Reading an antibody interface with a bacterial DUF1330 protein

The target is a bacterial DUF1330 domain-containing protein: MDTFFWREAAPGFHYPPMPAYIIARVQVRDWERYREYTKRTPAAIEKFGGRFIVRGGETITLEGPTEPDRLVIIEFPSLDEAKAFYHSEEYSEAKKFREGAATGQFLAVEGWSG

The starting binder is an antibody Fv with heavy and light variable domains: VH: QVQLQESGPGLVKPSETLSLTCTVSGFSVSDRMLHWVRQAPGKGLEWLGVITNNRDKLYNTPFTSRLTISVDTSKNQFSLKLSSVTAADTAVYYCARAANYSLAHWGQGTLVTVSS VL: EIVLTQSPDFQSVTPKEKVTITCRASGLIMTYLHWYQQKPDQSPKLLIKHTSELHSGIPSRFSGSGSGTDFTLTINSLEAEDAATYYCQQSYFDWYTFGQGTKLEIK

Computed backbone of the complex, before any changes:
Amino acid sequence: MDTFFWREAAPGFHYPPMPAYIIARVQVRDWERYREYTKRTPAAIEKFGGRFIVRGGETITLEGPTEPDRLVIIEFPSLDEAKAFYHSEEYSEAKKFREGAATGQFLAVEGWSG
Amino acid sequence: QVQLQESGPGLVKPSETLSLTCTVSGFSVSDRMLHWVRQAPGKGLEWLGVITNNRDKLYNTPFTSRLTISVDTSKNQFSLKLSSVTAADTAVYYCARAANYSLAHWGQGTLVTVSS
Amino acid sequence: EIVLTQSPDFQSVTPKEKVTITCRASGLIMTYLHWYQQKPDQSPKLLIKHTSELHSGIPSRFSGSGSGTDFTLTINSLEAEDAATYYCQQSYFDWYTFGQGTKLEIK
């Protein structure tokens, strides 16, 4: 382990993590149960440094088949934080309310800083 | 220009179904999140529900068993049905369109009276 | 469920006064708080979106501030036409809620 873990002693010695994103495409079947899930996710997300940037927002299909799913995008400080959130006890408790109420695809993807 | 206009019967008997239509212009009902809000006489605004542009329907909890929101794309309209009405459902009913998570466009409202 | 509590319920004010209306949320809603004006026999009109963003066509005497759970609508130099009821509304959660309203009358 480096003596100075985040020390900038020379160019390229350490590099800040890129932001990362969880992208979810969700089909909700039982909104009353799903509502209980959505009440609990903000606290779990915040604990891991995350923030919503898309949360079921209005979606316009510009090309291709109409998008049928609710879209969610959550920004995290790093891919490691996004993965830690997804596997956390806090999210696992919230996820129980999504089981049977919704299905979907959840991706964690590395961001681009510009 | 964006416009929304509510229409339907102004008088509904108790235990029957209240049915309203919102006719829109300046946009397609298939492209937007569309809301219903009501206001009992002398009271505040009460959010009833939304139909999303991917056709999910979210209803305020007290109304989940009685409320139906639907869309007719061919007529560029969306509708509200509230079953088993009582005098407590007497209100002005508004349709509204969301933009950026706020209700930027409203119809003029229509009064529905529930009376024998 | 998020409850929005406005204060005051009613205020009688003199033209050209500065007026402040508050809205408190029962839980965190970040900046997803909006303000509406409703004049008698009219539909609500969006004034301020996302806490502080003035909606197009709204006079600059209206402003909003706050974050998290505590929000304020300010009217600088009140005009007679500002006599109305004002509502806050949150959209942080999928089920929207409105505050109970604040009625302003001009003396």

Numbering runs sequentially along each chain rather than by an antibody scheme, and binder residues are marked heavy or light. Every structure and binding outcome here comes from computation rather than experiment.

On the target, the site includes a helical face bearing Trp31, Glu32, Arg35 and Pro42, a stretch from Arg55 to Ile60, and another from Pro68 to Arg70. The heavy chain's three CDR loops gather around target Gly57, Glu58 and Thr59, while light CDR-L3 meets the helix and target Arg55 and Arg70. Each variant is built on, and compared with, the best design so far, called the template.

How would you classify heavy M33L with heavy N54D: enhancing, neutral or detrimental? Heavy Met33 lies against target Gly57 and Glu58 and hydrogen-bonds to the latter through its backbone, while heavy Asn54 bonds to the backbone of target Pro68. The pair is predicted to be strongly detrimental, with no reliable bound arrangement. An added negative charge may sit poorly near target Glu67 and Asp69, but either replacement could be responsible.

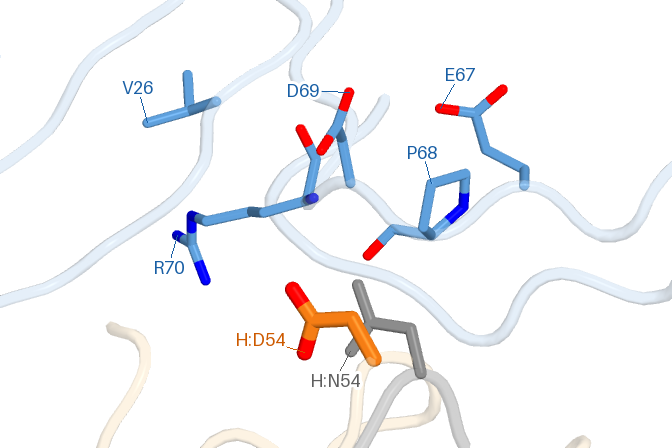
Heavy N54D, with the old side chain gray, the new one orange, and target residues including Glu67, Pro68 and Asp69 blue. Throughout, dashed lines are the polar contacts of just the one model drawn; the text counts only contacts that most of the models share.

Suppose heavy N54W alone replaces that asparagine and its bond to target Pro68. Would the antibody become a poorer binder? No, it is predicted to be about as good as before, and the template stays. The tryptophan spreads over target Gly56, Gly57, Thr59 and Pro68 through Arg70, and light Asp94 gains contact with target Trp31. The added packing may simply offset the lost hydrogen bond.

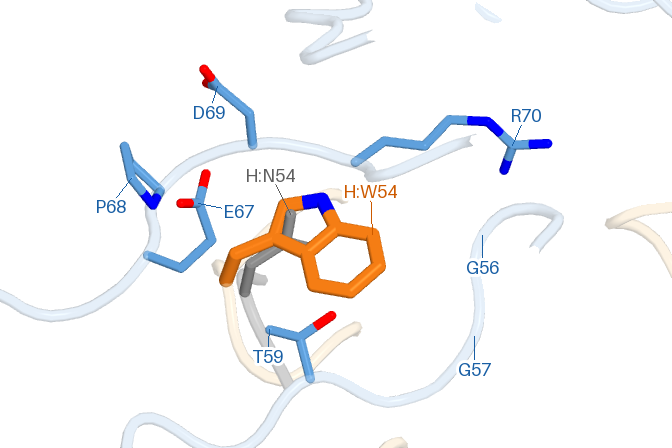
Heavy N54W among target Gly56, Gly57, Thr59 and Glu67 through Arg70.

Can you tell whether light D94W improves or worsens binding? Light Asp94 forms a salt bridge with target Arg70. The replacement greatly worsens predicted binding, and the antibody cannot be placed with confidence. Losing the charge pair is a likely cause, though the bulky ring may add to it.

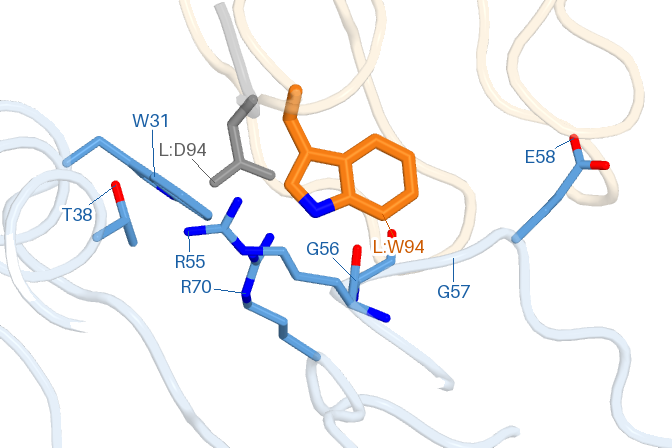
Light D94W laid onto the template's pose, near target Trp31, Thr38 and Arg70.

Is heavy Y101T enhancing, neutral or detrimental? Heavy Tyr101, in CDR-H3, rests on target Gly57. The computed effect is detrimental, and the pose becomes uncertain. Glycine leaves its backbone open to a flat ring, and a short, branched threonine probably cannot cover it as well.

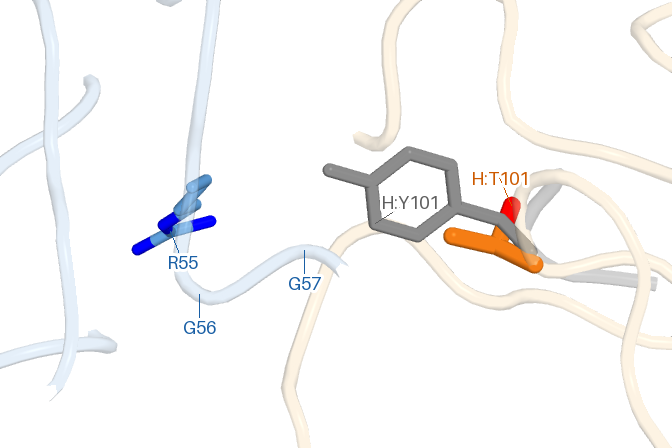
Heavy Y101T beside target Arg55, Gly56 and Gly57.

Would heavy M33H make a poorer binder? It replaces the CDR-H1 methionine lying against target Gly57 and Glu58. No, the prediction is a better one, and this variant becomes the template. The histidine keeps the packing and backbone bond with target Glu58 and adds a hydrogen bond to the backbone of target Gly56. Heavy Asp31 also comes to touch target Ile60. A polar ring plausibly suits this loop because it can satisfy exposed backbone groups that methionine only covers.

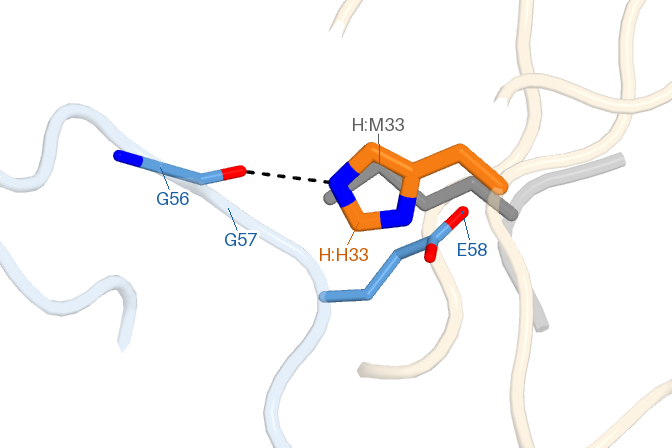
Heavy M33H beside target Gly56, Gly57 and Glu58.

Do heavy R32P and heavy Y101L together improve or worsen binding? In the template, heavy Arg32 of CDR-H1 leans on target Glu58 and forms a salt bridge with it, while heavy Tyr101 covers target Gly57. Modelled binding is far worse, with no dependable pose. Proline removes the charge and may distort the loop, and leucine lacks the flat ring, but their effects cannot be separated.

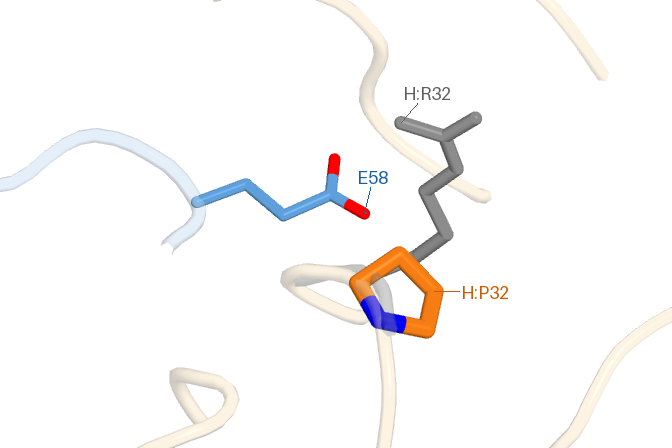
Heavy R32P next to target Glu58.

How would you classify light W95D? Light Trp95, in CDR-L3, sits against Trp31 and Arg35 on the target helix. The replacement is predicted to be detrimental. Yet the aspartate forms a salt bridge with target Arg35, and new hydrogen bonds link heavy Tyr59, Thr64 and Tyr101 to target Arg35, Glu32 and Gly57, respectively. These polar gains apparently fail to repay the lost aromatic packing.

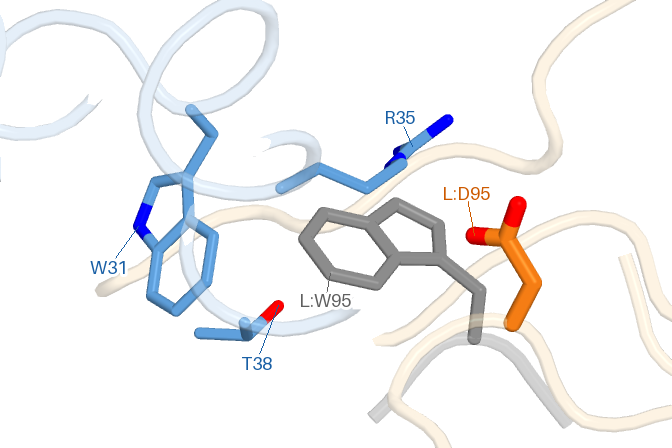
Light W95D with target Trp31, Arg35 and Thr38.

Suppose light W95F replaces the same tryptophan against target Trp31 and Arg35. Would binding be poorer? No, it is expected to be better, and the replacement joins the template. Phenylalanine keeps both contacts, and neighbouring light Asp94 now touches target Trp31. The smaller ring may preserve the packing while letting the loop settle closer.

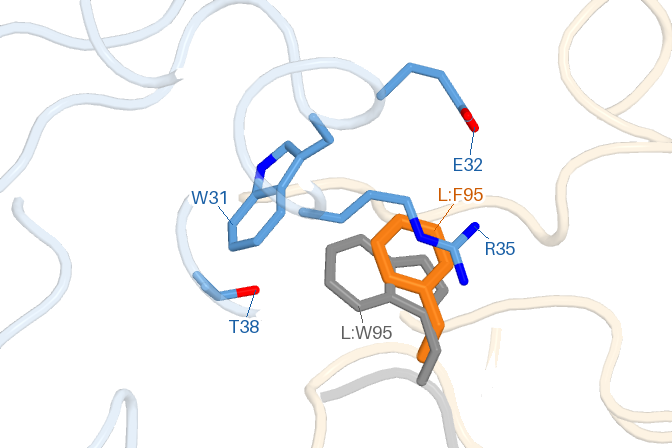
Light W95F with target Trp31, Glu32, Arg35 and Thr38.

Does light F95A, which removes the ring resting on target Trp31 and Arg35, improve or worsen binding? It worsens predicted binding by a wide margin. Alanine only grazes target Arg35. Heavy Tyr59 gains a backbone bond to that arginine and light Tyr92 reaches target Phe52, but neither seems to compensate for leaving the helix poorly covered.

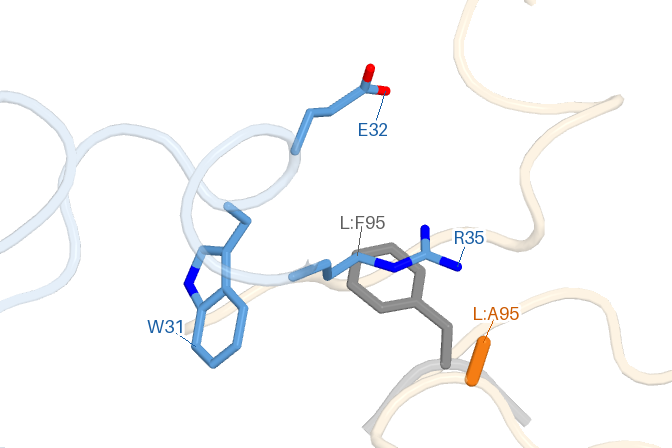
Light F95A facing target Trp31, Glu32 and Arg35.

Is heavy R32Q with heavy Y101L enhancing, neutral or detrimental? Heavy Arg32 pairs with target Glu58, and heavy Tyr101 now both covers target Gly57 and hydrogen-bonds to its backbone. The prediction is strongly detrimental, and no trustworthy complex emerges. Every variant lacking this tyrosine has fared badly, which casts suspicion on the leucine, although the glutamine may contribute.

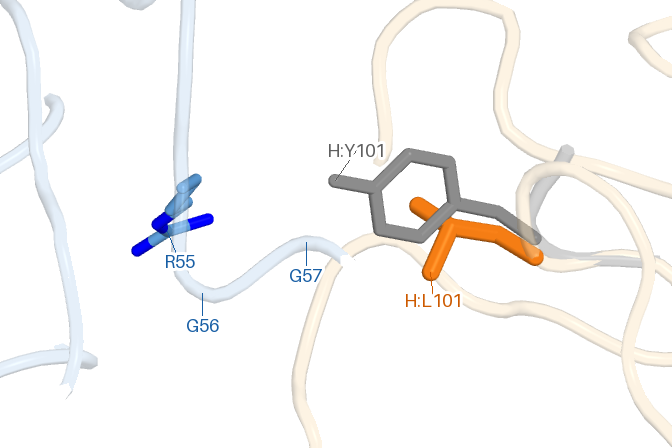
Heavy Y101L laid onto the template's pose, beside target Arg55, Gly56 and Gly57.

Suppose light F95Q puts an amide where the ring meets target Trp31 and Arg35. Would this be a poorer binder? Yes, it is predicted to be a much poorer one. Glutamine hydrogen-bonds to target Arg35, but both it and light Asp94 lose touch with target Trp31. Gains elsewhere, including heavy Thr64 against target Glu32, appear to be worth less than that packing.

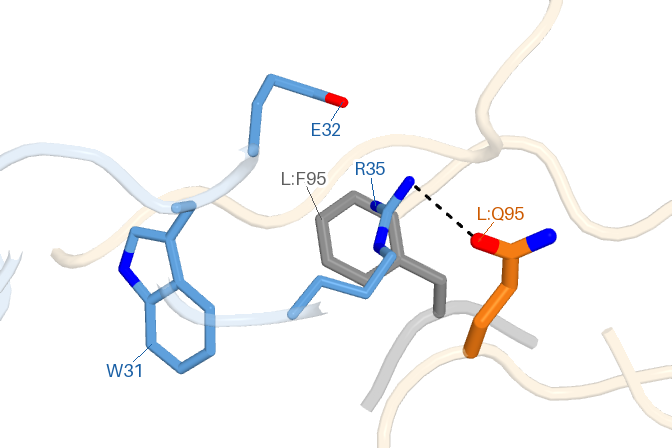
Light F95Q facing target Trp31, Glu32 and Arg35.

Can you tell whether heavy H33S with heavy A98S helps or hurts? Heavy His33 bonds to target Gly56 and Glu58, while heavy Ala98 in CDR-H3 merely brushes that glutamate. The pair hurts computed binding. Heavy Ser33 adds a hydrogen bond to target Glu58 but lacks the one to Gly56, and heavy Tyr101 no longer lies against target Gly57. Light Glu1 also ends up near the like-charged target Glu36. Heavy Ser98 remains marginal, so losing the histidine is the likelier cause, though it is not tested alone.

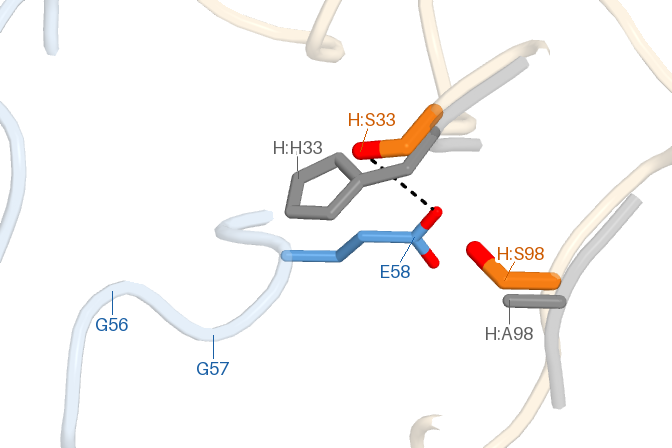
Heavy H33S and heavy A98S with target Gly56, Gly57 and Glu58.

How would you classify heavy R32H with heavy L58I? Heavy Arg32 holds its salt bridge to target Glu58, and heavy Leu58 in CDR-H2 touches target Trp31. The pair is predicted to be enhancing, and both replacements enter the template. The histidine lies against target Glu58 and hydrogen-bonds to it, the isoleucine stays on target Trp31, and heavy Thr61 in the framework gains packing with target Glu32. The salt bridge thus seems dispensable, but the benefit could come from a closer fit at either position.

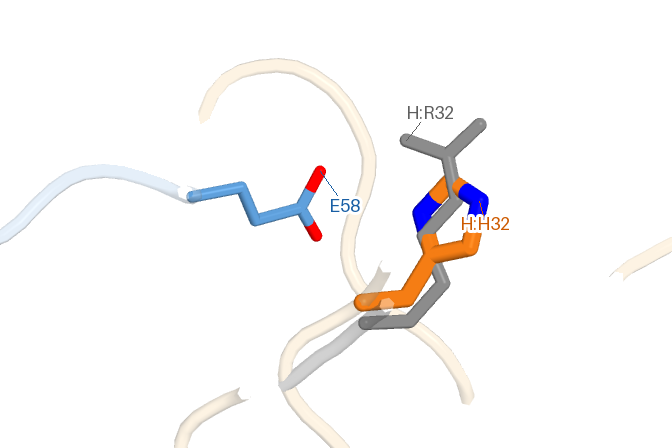
Heavy R32H next to target Glu58.

Would heavy N53S with heavy Y59H make a poorer binder? Both sit in CDR-H2, where heavy Asn53 touches target Glu58 and bonds to the backbone of target Thr59, and heavy Tyr59 scarcely reaches target Glu32. No, predicted binding is about the same, and the template is kept. Serine preserves the bond to target Thr59, the histidine stays peripheral, and heavy Asn54 gains packing with target Pro68. Keeping that hydrogen bond may be why the smaller side chain suffices.

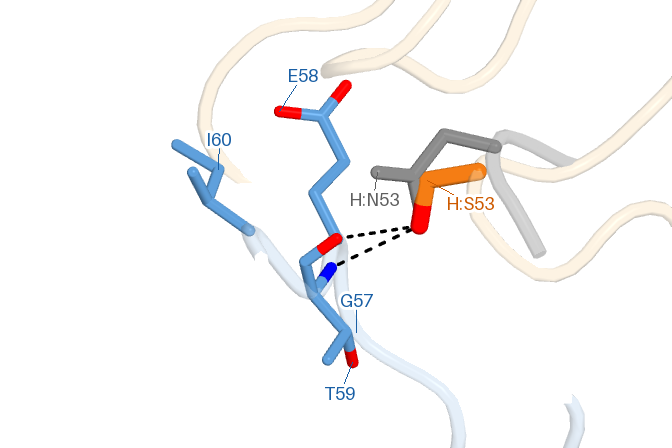
Heavy N53S along target Gly57, Glu58, Thr59 and Ile60.

Do heavy Y59D and light D94L improve or worsen binding? Heavy Tyr59 only skims target Glu32, while light Asp94 touches target Trp31 and pairs with target Arg70. They sharply worsen modelled binding and leave the pose unresolved. Loss of the salt bridge is the natural suspect, as with light D94W, although a new aspartate near target Glu32 could also hurt.

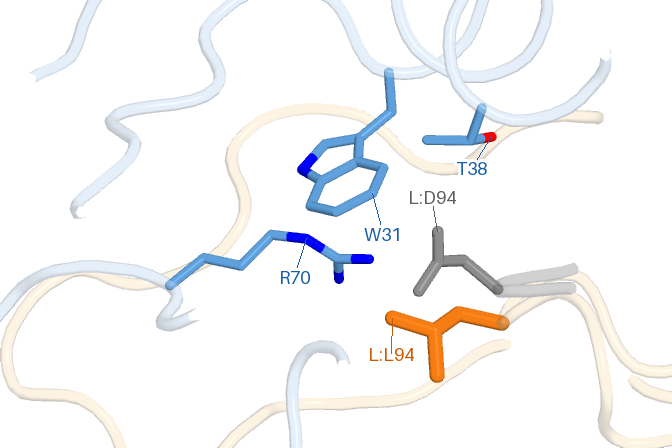
Light D94L laid onto the template's pose, near target Trp31, Thr38 and Arg70.

Is light F95N enhancing, neutral or detrimental? In this template, light Phe95 lies against target Trp31, Glu32 and Arg35. The expected effect is strongly detrimental. Asparagine trades that packing for a hydrogen bond to target Arg35, and heavy Thr61 loses its hold on target Glu32. Other contacts appear, including a bond from light Asp94 to target Thr38, but again they seem a poor substitute for a ring.

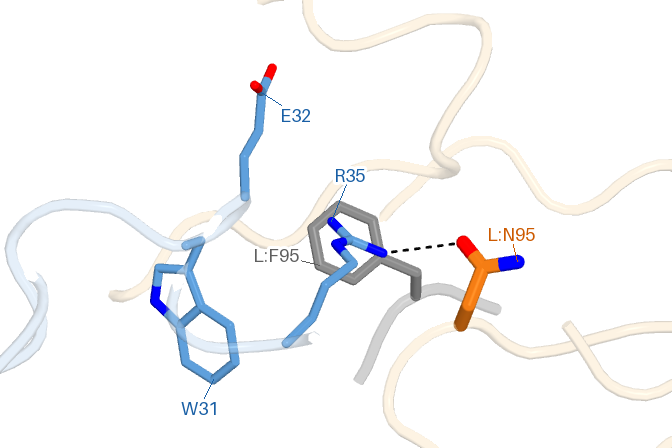
Light F95N facing target Trp31, Glu32 and Arg35.

The best design overall carries heavy R32H, M33H and L58I with light W95F, and is predicted to bind far better than the start, in a confidently modelled complex.

Its sequence is: VH: QVQLQESGPGLVKPSETLSLTCTVSGFSVSDHHLHWVRQAPGKGLEWLGVITNNRDKIYNTPFTSRLTISVDTSKNQFSLKLSSVTAADTAVYYCARAANYSLAHWGQGTLVTVSS VL: EIVLTQSPDFQSVTPKEKVTITCRASGLIMTYLHWYQQKPDQSPKLLIKHTSELHSGIPSRFSGSGSGTDFTLTINSLEAEDAATYYCQQSYFDFYTFGQGTKLEIK

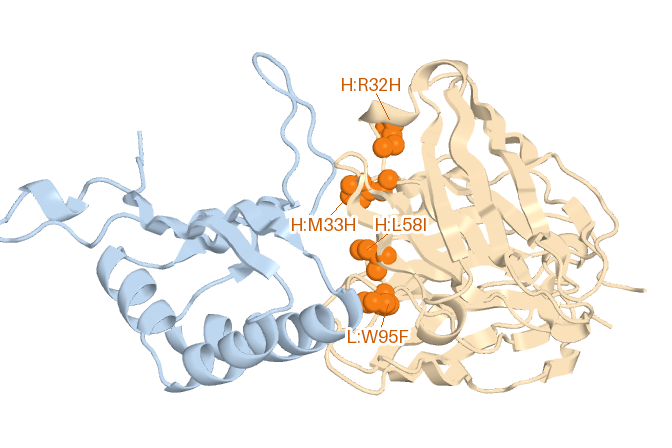
The whole final complex, with the target pale blue, the binder pale orange, and side chains that differ from the start as orange spheres.

Against the target's helix, the predictions favor an aromatic ring at light position 95, covering target Trp31 and Arg35. Phenylalanine does better than tryptophan, while small or polar side chains do worse even when they bond to the arginine. Next door, they favor light Asp94 paired with target Arg70. Heavy Asp56, Ile58 and Thr61 and light Tyr92 complete the contact with the helix.

Along the target loop from Gly56 to Thr59, they favor side chains that both pack and hydrogen-bond: heavy His33 reaching the backbone of target Gly56, heavy Tyr101 over target Gly57, and heavy His32 on target Glu58, the last tested only alongside heavy Ile58. Heavy positions 53, 54 and 59 accept some replacements without gain.

The changes to avoid, by these predictions, are removing the ring at light 95 or heavy 101, putting a hydrophobic residue in place of light Asp94, and trading packing on target Trp31 for extra polar contacts.